# Design review: a nanobody against GrpE

The site on this alphaproteobacterial target, the Hsp70 cofactor protein GrpE, posed a problem of covering a largely helical, hydrophobic surface while accommodating the acidic side chains that accompany it. Every structure and outcome here was computed, and none was measured.

Target sequence: MIFVAGTMTMNPEIIDDFKAEVAAMVDKVRAEDGCLHYSLLVEDADKGLVNVLEKWRDDDALLVHFGQPWIMAFFEKFFPHMQDTTVKVFDISGERPLPGSE

Starting nanobody: DVQLVESGGGLVQAGGSLRLSCAASGFTLNDFMMYWGRQAPGKGREWVSGIVPGLDRTAYAKSVKGRFTISRDNAKNTLYLQMNNLKPEDTALYYCARFGLSYEGAVYWGQGTQVTVSS

A model of the two together, with the target as the first chain:
């Protein structure tokens, strides 16, 4: 199990278009085999700040995801507007409840 | 000066085999996710196969799994697609693609090589 997580900063001029395209595709991404969670959420539109949190079954699921032509087109459109990113892939060994949630 | 040049396409009878090559220049192939895609006449692009940088992990579209094999030769900076037991529905323009977040761009496409499978 893996997380793709971090933040990215985009040119604020494109952020409304980014939000709209994410909203249009999110259900299709969440239906992909091995997608366990998918969120690209605008935290601060004026700063172009986006939070990224994705959960995938394994690297194979993520490889297939990035290979979809409509995902590649999405990145072709928005990557030129990305200024900074901290997004990384994290290997996750397990899950446990929050303390006291039992 | 990133370039991807596909070759090895042609006309083949159903049940036959072809090996496609994608010669990469201007970058190190093993640093990027590499893909084969295809586009049949009058249809959109379709994902075929992918390979992860630095590792031999691969993935395949359901329609080609067990018949197609993606591989790479890092010394030649070349990506391959071995296609066996070809079917008429495999007829398409086959292209390779580089995916990765780099200063120069996220996605690069080759021009493609035509594969035509006759019944």
């Amino acid at each position: 199990m893996i997380f793709v997580a971090g933040t990215m900063t985009m040119n604020p001029e494109i952020i409304d278009d980014f939000k709209a395209e994410v909203a249009a595709m999110v259900d299709k991404v969440r239906a992909e085999d091995g997608c366990l969670h998918y969120s690209l959420l605008v935290e601060d539109a004026d700063k172009g700040l986006v939070n990224v949190l994705e959960k995938w079954r394994d690297d194979d699921a993520l490889l297939v995801h990035f290979g979809q032509p409509w995902i590649m087109a999405f990145f072709e459109k928005f990557f030129p507007h990305m200024q900074d990113t901290t997004v990384k892939v994290f290997d996750i060994s397990g899950e446990r409840p929050l303390p006291g949630s039992e | 000066d990133v370039q991807l040049v596909e070759s090895g396409g042609g006309l083949v009878q159903a049940g036959g085999s072809l090996r496609l090559s994608c010669a990469a220049s201007g970058f190190t192939l093993n640093d990027f996710m590499m893909y084969w895609g295809r586009q049949a006449p009058g249809k959109g692009r379709e994902w075929v196969s992918g390979i992860v940088p630095g590792l031999d992990r691969t993935a395949y579209a359901k329609s080609v799994k067990g018949r197609f094999t993606i591989s790479r030769d890092n010394a030649k900076n070349t990506l391959y697609l071995q296609m066996n037991n070809l079917k008429p529905e495999d007829t398409a323009l086959y292209y390779c693609a580089r995916f990765g977040l780099s200063y120069e761009g996220a996605v690069y496409w080759g021009q493609g090589t035509q594969v035509t499978v006759s019944s």

Numbering is sequential along each chain and follows no antibody scheme. In the starting model, the nanobody's CDR1 lay against target Leu63 and Phe66, CDR2 against Asp59 and Leu63, and CDR3 against Phe66, Met72, Phe75 and Phe79. Each candidate was made from, and compared with, the best design so far, called the template.

## 1. Ala106Gly

This CDR3 substitution was predicted to be harmless but no improvement, so the starting design remained the template. Alanine's methyl group had rested on target Phe75 and Phe79, whereas glycine only grazed Phe79. Those contacts apparently mattered little in this background.

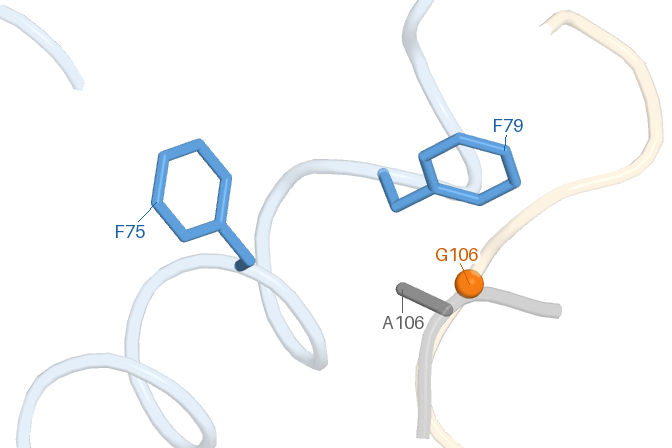
Ala106Gly beside target Phe75 and Phe79, with the old side chain in gray, the new in orange and target residues in blue. Dashes in these pictures mark polar contacts in a single prediction; the text counts only contacts that most of the models share.

## 2. Leu101Phe

With Leu101Phe in CDR3, the nanobody was predicted to bind better and became the new template. Phenylalanine kept leucine's contacts with target Phe75 and Phe79 and also reached Phe66, suggesting that a broad ring suited this aromatic cluster. Elsewhere, binder Tyr35 gained a hydrogen bond to the backbone of target Gly67, and binder Arg57 settled against target Asp60 in a salt bridge.

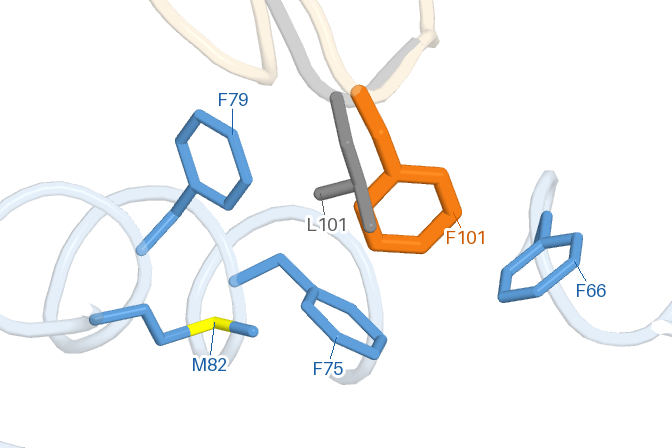
Leu101Phe with target Phe66, Phe75, Phe79 and Met82.

## 3. Phe99Met

Phe99Met, also in CDR3, scored about level with the template and was not kept. Methionine met the same target residues as the ring had, Phe66, Met72 and Phe75, although binder Arg57 lost its close packing with target Asp60. A long, flexible hydrophobic chain seemed an adequate stand-in here.

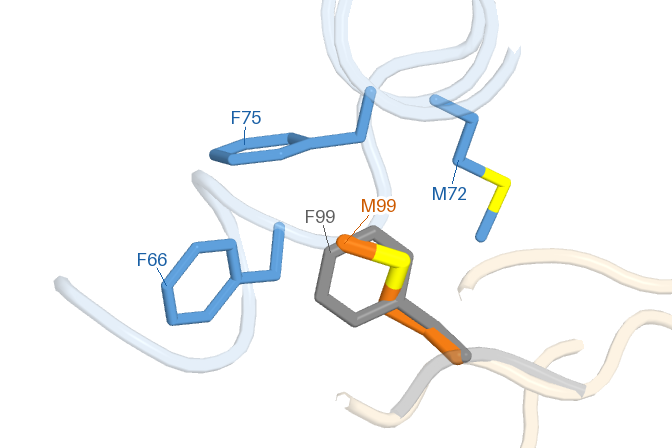
Phe99Met with target Phe66, Met72 and Phe75.

## 4. Met33Ile

The CDR1 substitution Met33Ile was predicted to be harmful, and methionine stayed. It had lain against target Leu63 and Phe66, both of which isoleucine scarcely reached. The shorter, branched side chain probably could not span the gap, and a new contact between binder Ala59 and target Leu63 did not compensate.

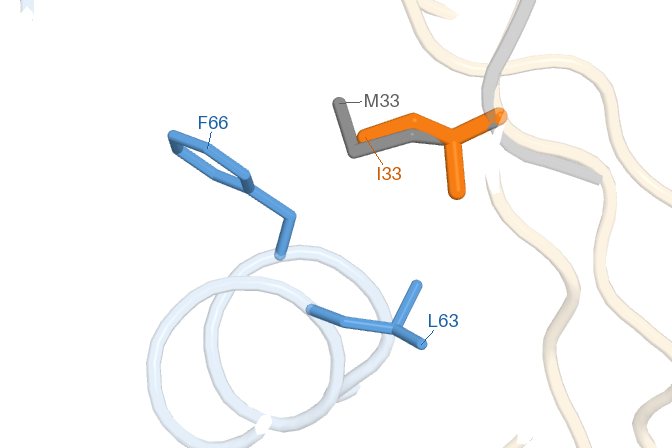
Met33Ile with target Leu63 and Phe66.

## 5. Ser102Met

The Ser102Met candidate scored far below the template and was dropped. This CDR3 serine had only brushed target Phe79, yet with methionine the nanobody could not be placed reliably on the target. The larger side chain may have disturbed the loop, but there were no dependable contacts to show a cause.

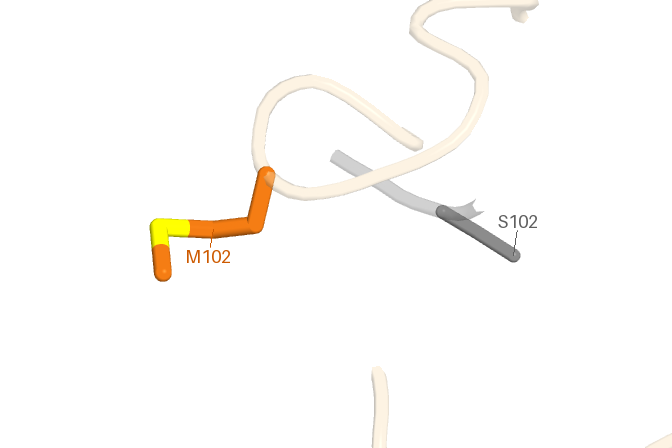
Ser102Met laid onto the earlier design's pose, with no target residue close enough to draw.

## 6. Leu29Ile

Leu29Ile left predicted binding essentially unchanged, and the template stood. Neither side chain made lasting contact with the target from this CDR1 position, which probably explains why exchanging two similar hydrophobic residues mattered so little.

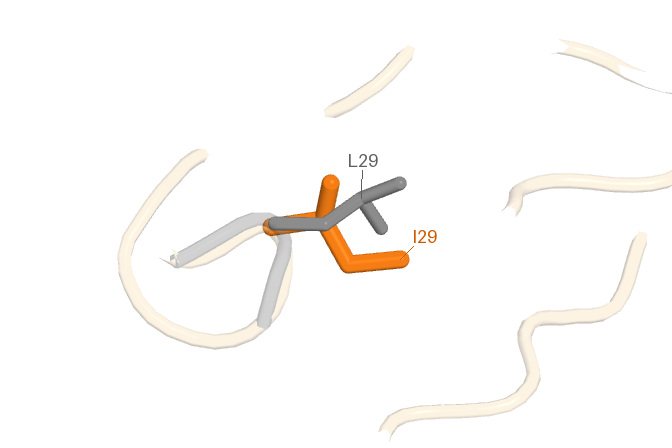
Leu29Ile, with no target residue near enough to be shown.

## 7. Tyr35His, Gly50Ile and Phe101Asp

Combining these substitutions, one in each CDR, gave a candidate expected to be a far weaker binder, and none was retained. In the template, Tyr35 hydrogen-bonded to the target backbone, Gly50 lay just within reach of target Leu63, and Phe101 sat in the aromatic cluster. The variant had no trustworthy bound arrangement. A shorter ring at 35, crowding at 50 and a charge among phenylalanines were all plausible causes, but they could not be separated.

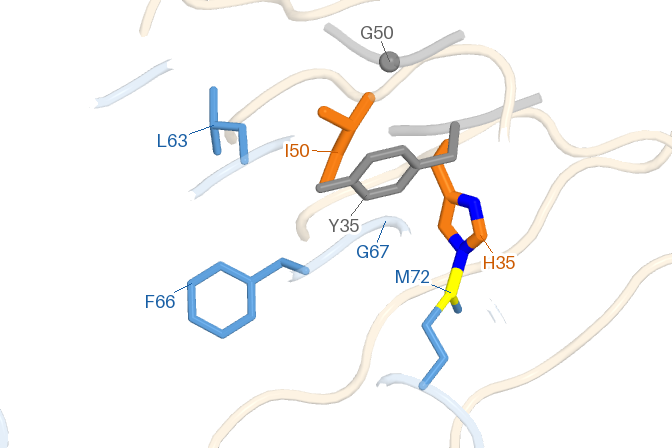
Tyr35His and Gly50Ile with target Leu63, Phe66, Gly67 and Met72.

## 8. Val52Ser, Glu104Arg and Ala106Gly

Together these substitutions were predicted to be helpful, and all three entered the template. The contacts did not explain the gain. Ser52 in CDR2 kept only a trace of valine's contact with target Leu63, and Gly106 gave up most of alanine's hold on Phe75 and Phe79. Binder Phe101 also lost its contact with Phe79.

Neither residue at CDR3 position 104 touched the target steadily. Arginine might have suited the acidic target at longer range, but that substitution was not tested alone.

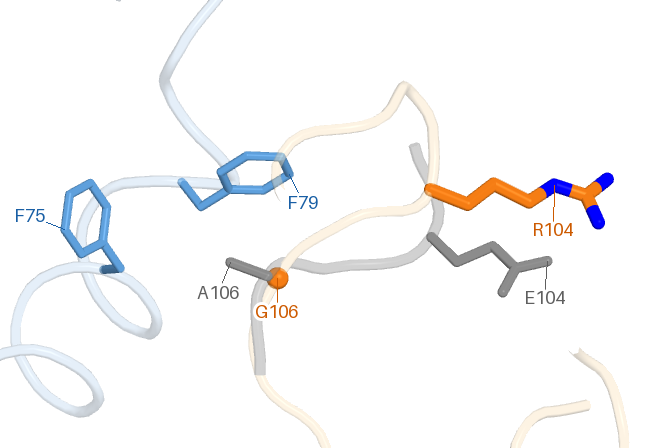
Ala106Gly and Glu104Arg with target Phe75 and Phe79.

## 9. Phe101Trp

Phe101Trp was predicted to bind about as well as the template, which kept phenylalanine. The larger ring retained target Phe66 and Phe75 and added Met8, Phe79 and Val87. Binder Phe99 also reached target Phe79, and binder Tyr103 reached Met82. The wider coverage may have been offset by the cost of accommodating the indole.

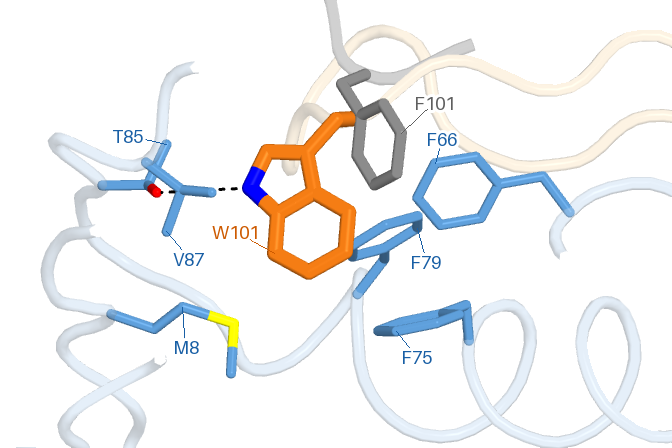
Phe101Trp with target Met8, Phe66, Phe75, Phe79, Thr85 and Val87.

## 10. Tyr35Pro

The nanobody was predicted to bind worse with Tyr35Pro, so tyrosine remained. It had hydrogen-bonded to the backbone of target Leu63 and Gly67 while pressing against those residues, Phe66 and Met72. Proline, lacking both the reach and the hydroxyl, kept only Met72, which binder Ala97 no longer contacted. New contacts from binder Trp47, Ala59 and Phe99 to target Gln68, Leu63 and Phe79, respectively, did not make up the loss.

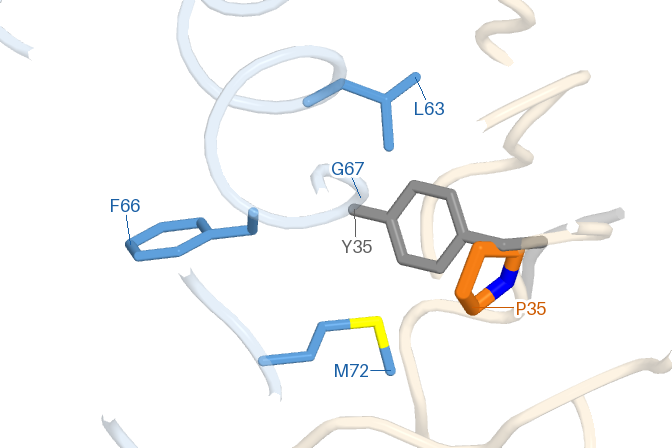
Tyr35Pro with target Leu63, Phe66, Gly67 and Met72.

## 11. Phe99Leu

Phe99Leu scored below the template and was set aside. Both side chains touched target Phe66 and Phe75, so the contacts offered no clear explanation. Since methionine had been tolerated earlier, leucine's shorter, branched shape was a likelier cause than the loss of aromaticity.

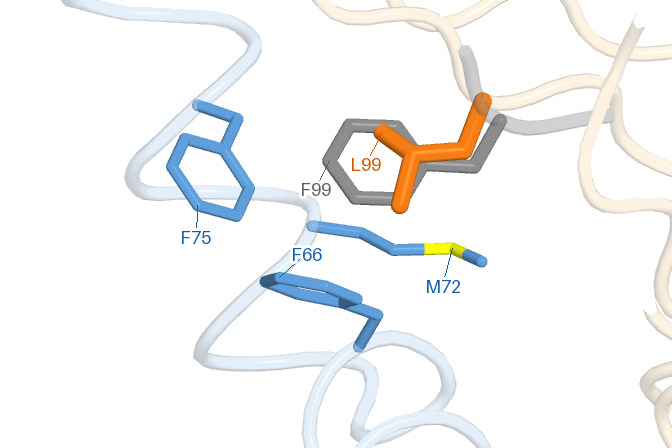
Phe99Leu with target Phe66, Met72 and Phe75.

## 12. Ser52Val, Phe101Met and Arg104Glu

This combination was predicted to be very harmful and was discarded. Val52 regained target Leu63, but Met101 held only Phe66 where phenylalanine had also held Phe75, and binder Ala97 lost target Met72. Position 104 still had no stable partner. Thinner coverage of the aromatic cluster may have contributed, although its effect could not be distinguished from those of the two reversions.

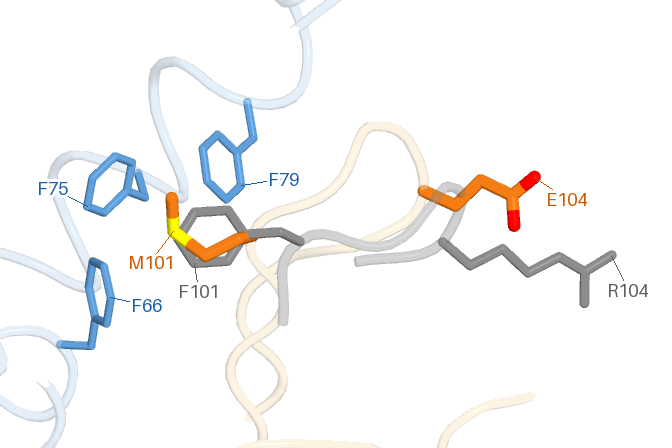
Phe101Met and Arg104Glu with target Phe66, Phe75 and Phe79.

## 13. Gly106Ala

Restoring alanine gave a candidate expected to be a stronger binder, and it became the template. The methyl group rested on target Phe79, which glycine had hardly reached, and binder Phe101 recovered its own contact with that ring. Alanine and glycine had been equivalent in candidate 1, so the methyl's value seemed to depend on the surrounding sequence. The result also pointed to Val52Ser, Glu104Arg or both as the source of candidate 8's gain.

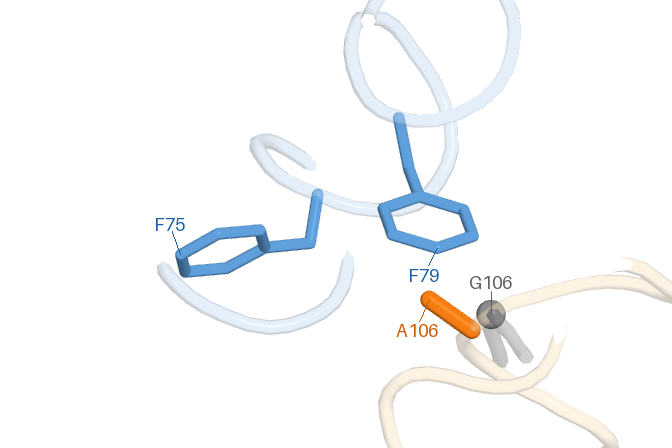
Gly106Ala with target Phe75 and Phe79.

## 14. Ser52Ala

Ser52Ala was predicted to be neutral, and serine was retained. Alanine made firmer contact with target Leu63, and binder Arg57 nestled against target Asp60. Closer packing at this part of the site apparently added little.

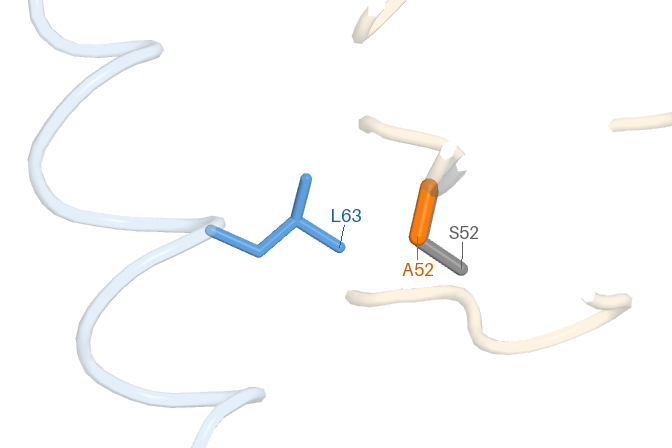
Ser52Ala with target Leu63.

## 15. Tyr35Ser

With Tyr35Ser, the candidate was predicted to bind far worse and was rejected. Serine lost both hydrogen bonds to the target backbone and the ring's contacts with Leu63, Phe66 and Gly67, leaving a faint touch on Met72. A hydroxyl seemed of little use without a ring to carry it across the interface and fill the space between.

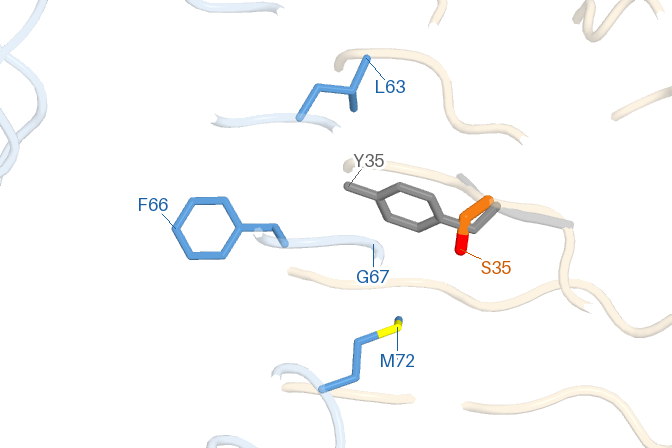
Tyr35Ser with target Leu63, Phe66, Gly67 and Met72.

## 16. Phe99Tyr, Ser102Asp and Gly105Ala

These CDR3 substitutions together scored below the template and were not adopted. Tyr99 kept phenylalanine's contacts and added a hydrogen bond to the backbone of target Phe66, while positions 102 and 105 still only skimmed Phe79. Binder Ala106 gained contact with target Phe75 and Glu76, and binder Trp109 packed against Glu76.

However, binder Tyr35 lost its hydrogen bond to target Gly67, and binder Phe101 lost target Phe66. Those losses, or the extra negative charge, may have outweighed the gains, but no single substitution could be blamed.

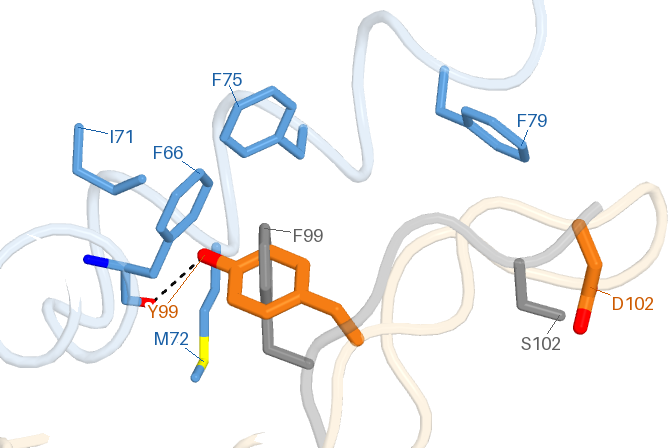
Phe99Tyr and Ser102Asp with target Phe66, Ile71, Met72, Phe75 and Phe79.

## 17. Phe99Leu

Repeated on the template that now carried Ala106, Phe99Leu was again predicted to be harmful and was not kept. Leucine held target Phe66 and Phe75 but lost phenylalanine's contact with Met72, consistent with a need for greater reach at this position.

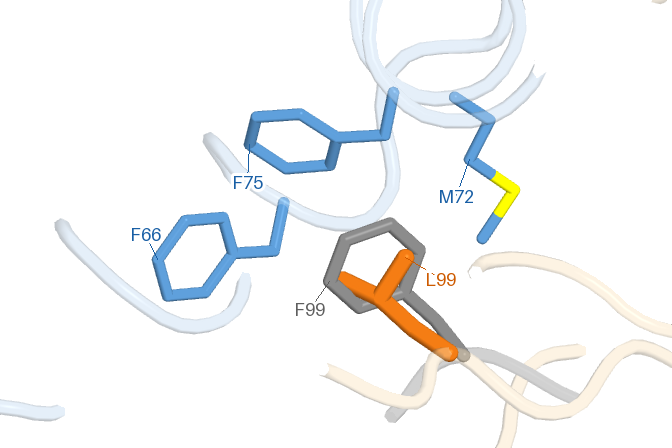
Phe99Leu beside target Phe66, Met72 and Phe75.

## The final design and what the target wants

Candidate 13 was the best overall. Carrying Val52Ser, Leu101Phe and Glu104Arg, it was predicted to bind far better than the starting nanobody, and its interface was modelled with confidence.

Final nanobody: DVQLVESGGGLVQAGGSLRLSCAASGFTLNDFMMYWGRQAPGKGREWVSGISPGLDRTAYAKSVKGRFTISRDNAKNTLYLQMNNLKPEDTALYYCARFGFSYRGAVYWGQGTQVTVSS

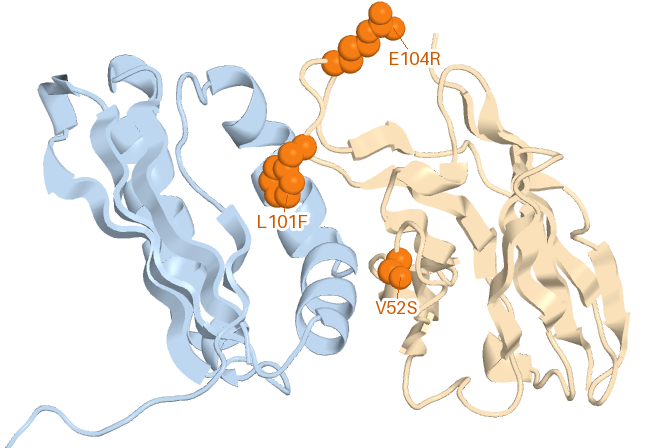
The final complex, with the target in pale blue, the binder in pale orange and side chains that differ from the start as orange spheres.

The predictions favored a hydrophobic binder face with enough reach to cover target Leu63, Phe66, Met72, Phe75 and Phe79. On the nanobody, that meant tyrosine at 35 for both packing and backbone hydrogen bonds, methionine at 33, phenylalanine or methionine at 99, a large aromatic ring at 101 and, in the final background, alanine at 106. A small residue at 52 and arginine at 104 were favored as a pair, with their shares unresolved.

Several binder residues supported this face but were never varied. Arg45 met target Pro69, Trp47 met Val64 and Gly67, and Ala97, Val107 and Trp109 gathered around Met72. Among the target's acidic residues, Asp60 formed a salt bridge with binder Arg57, and Glu76 accepted a hydrogen bond from binder Trp109.

The predictions argued against small residues at 35, shorter branched chains at 33 and 99, and methionine at 102. Aspartate and methionine at 101 were also suspect, though each was tried only in combination. Added contacts alone did not reliably improve predicted binding, and the favored design kept both Tyr35's hydrogen bonds and Phe101's fit in the aromatic cluster.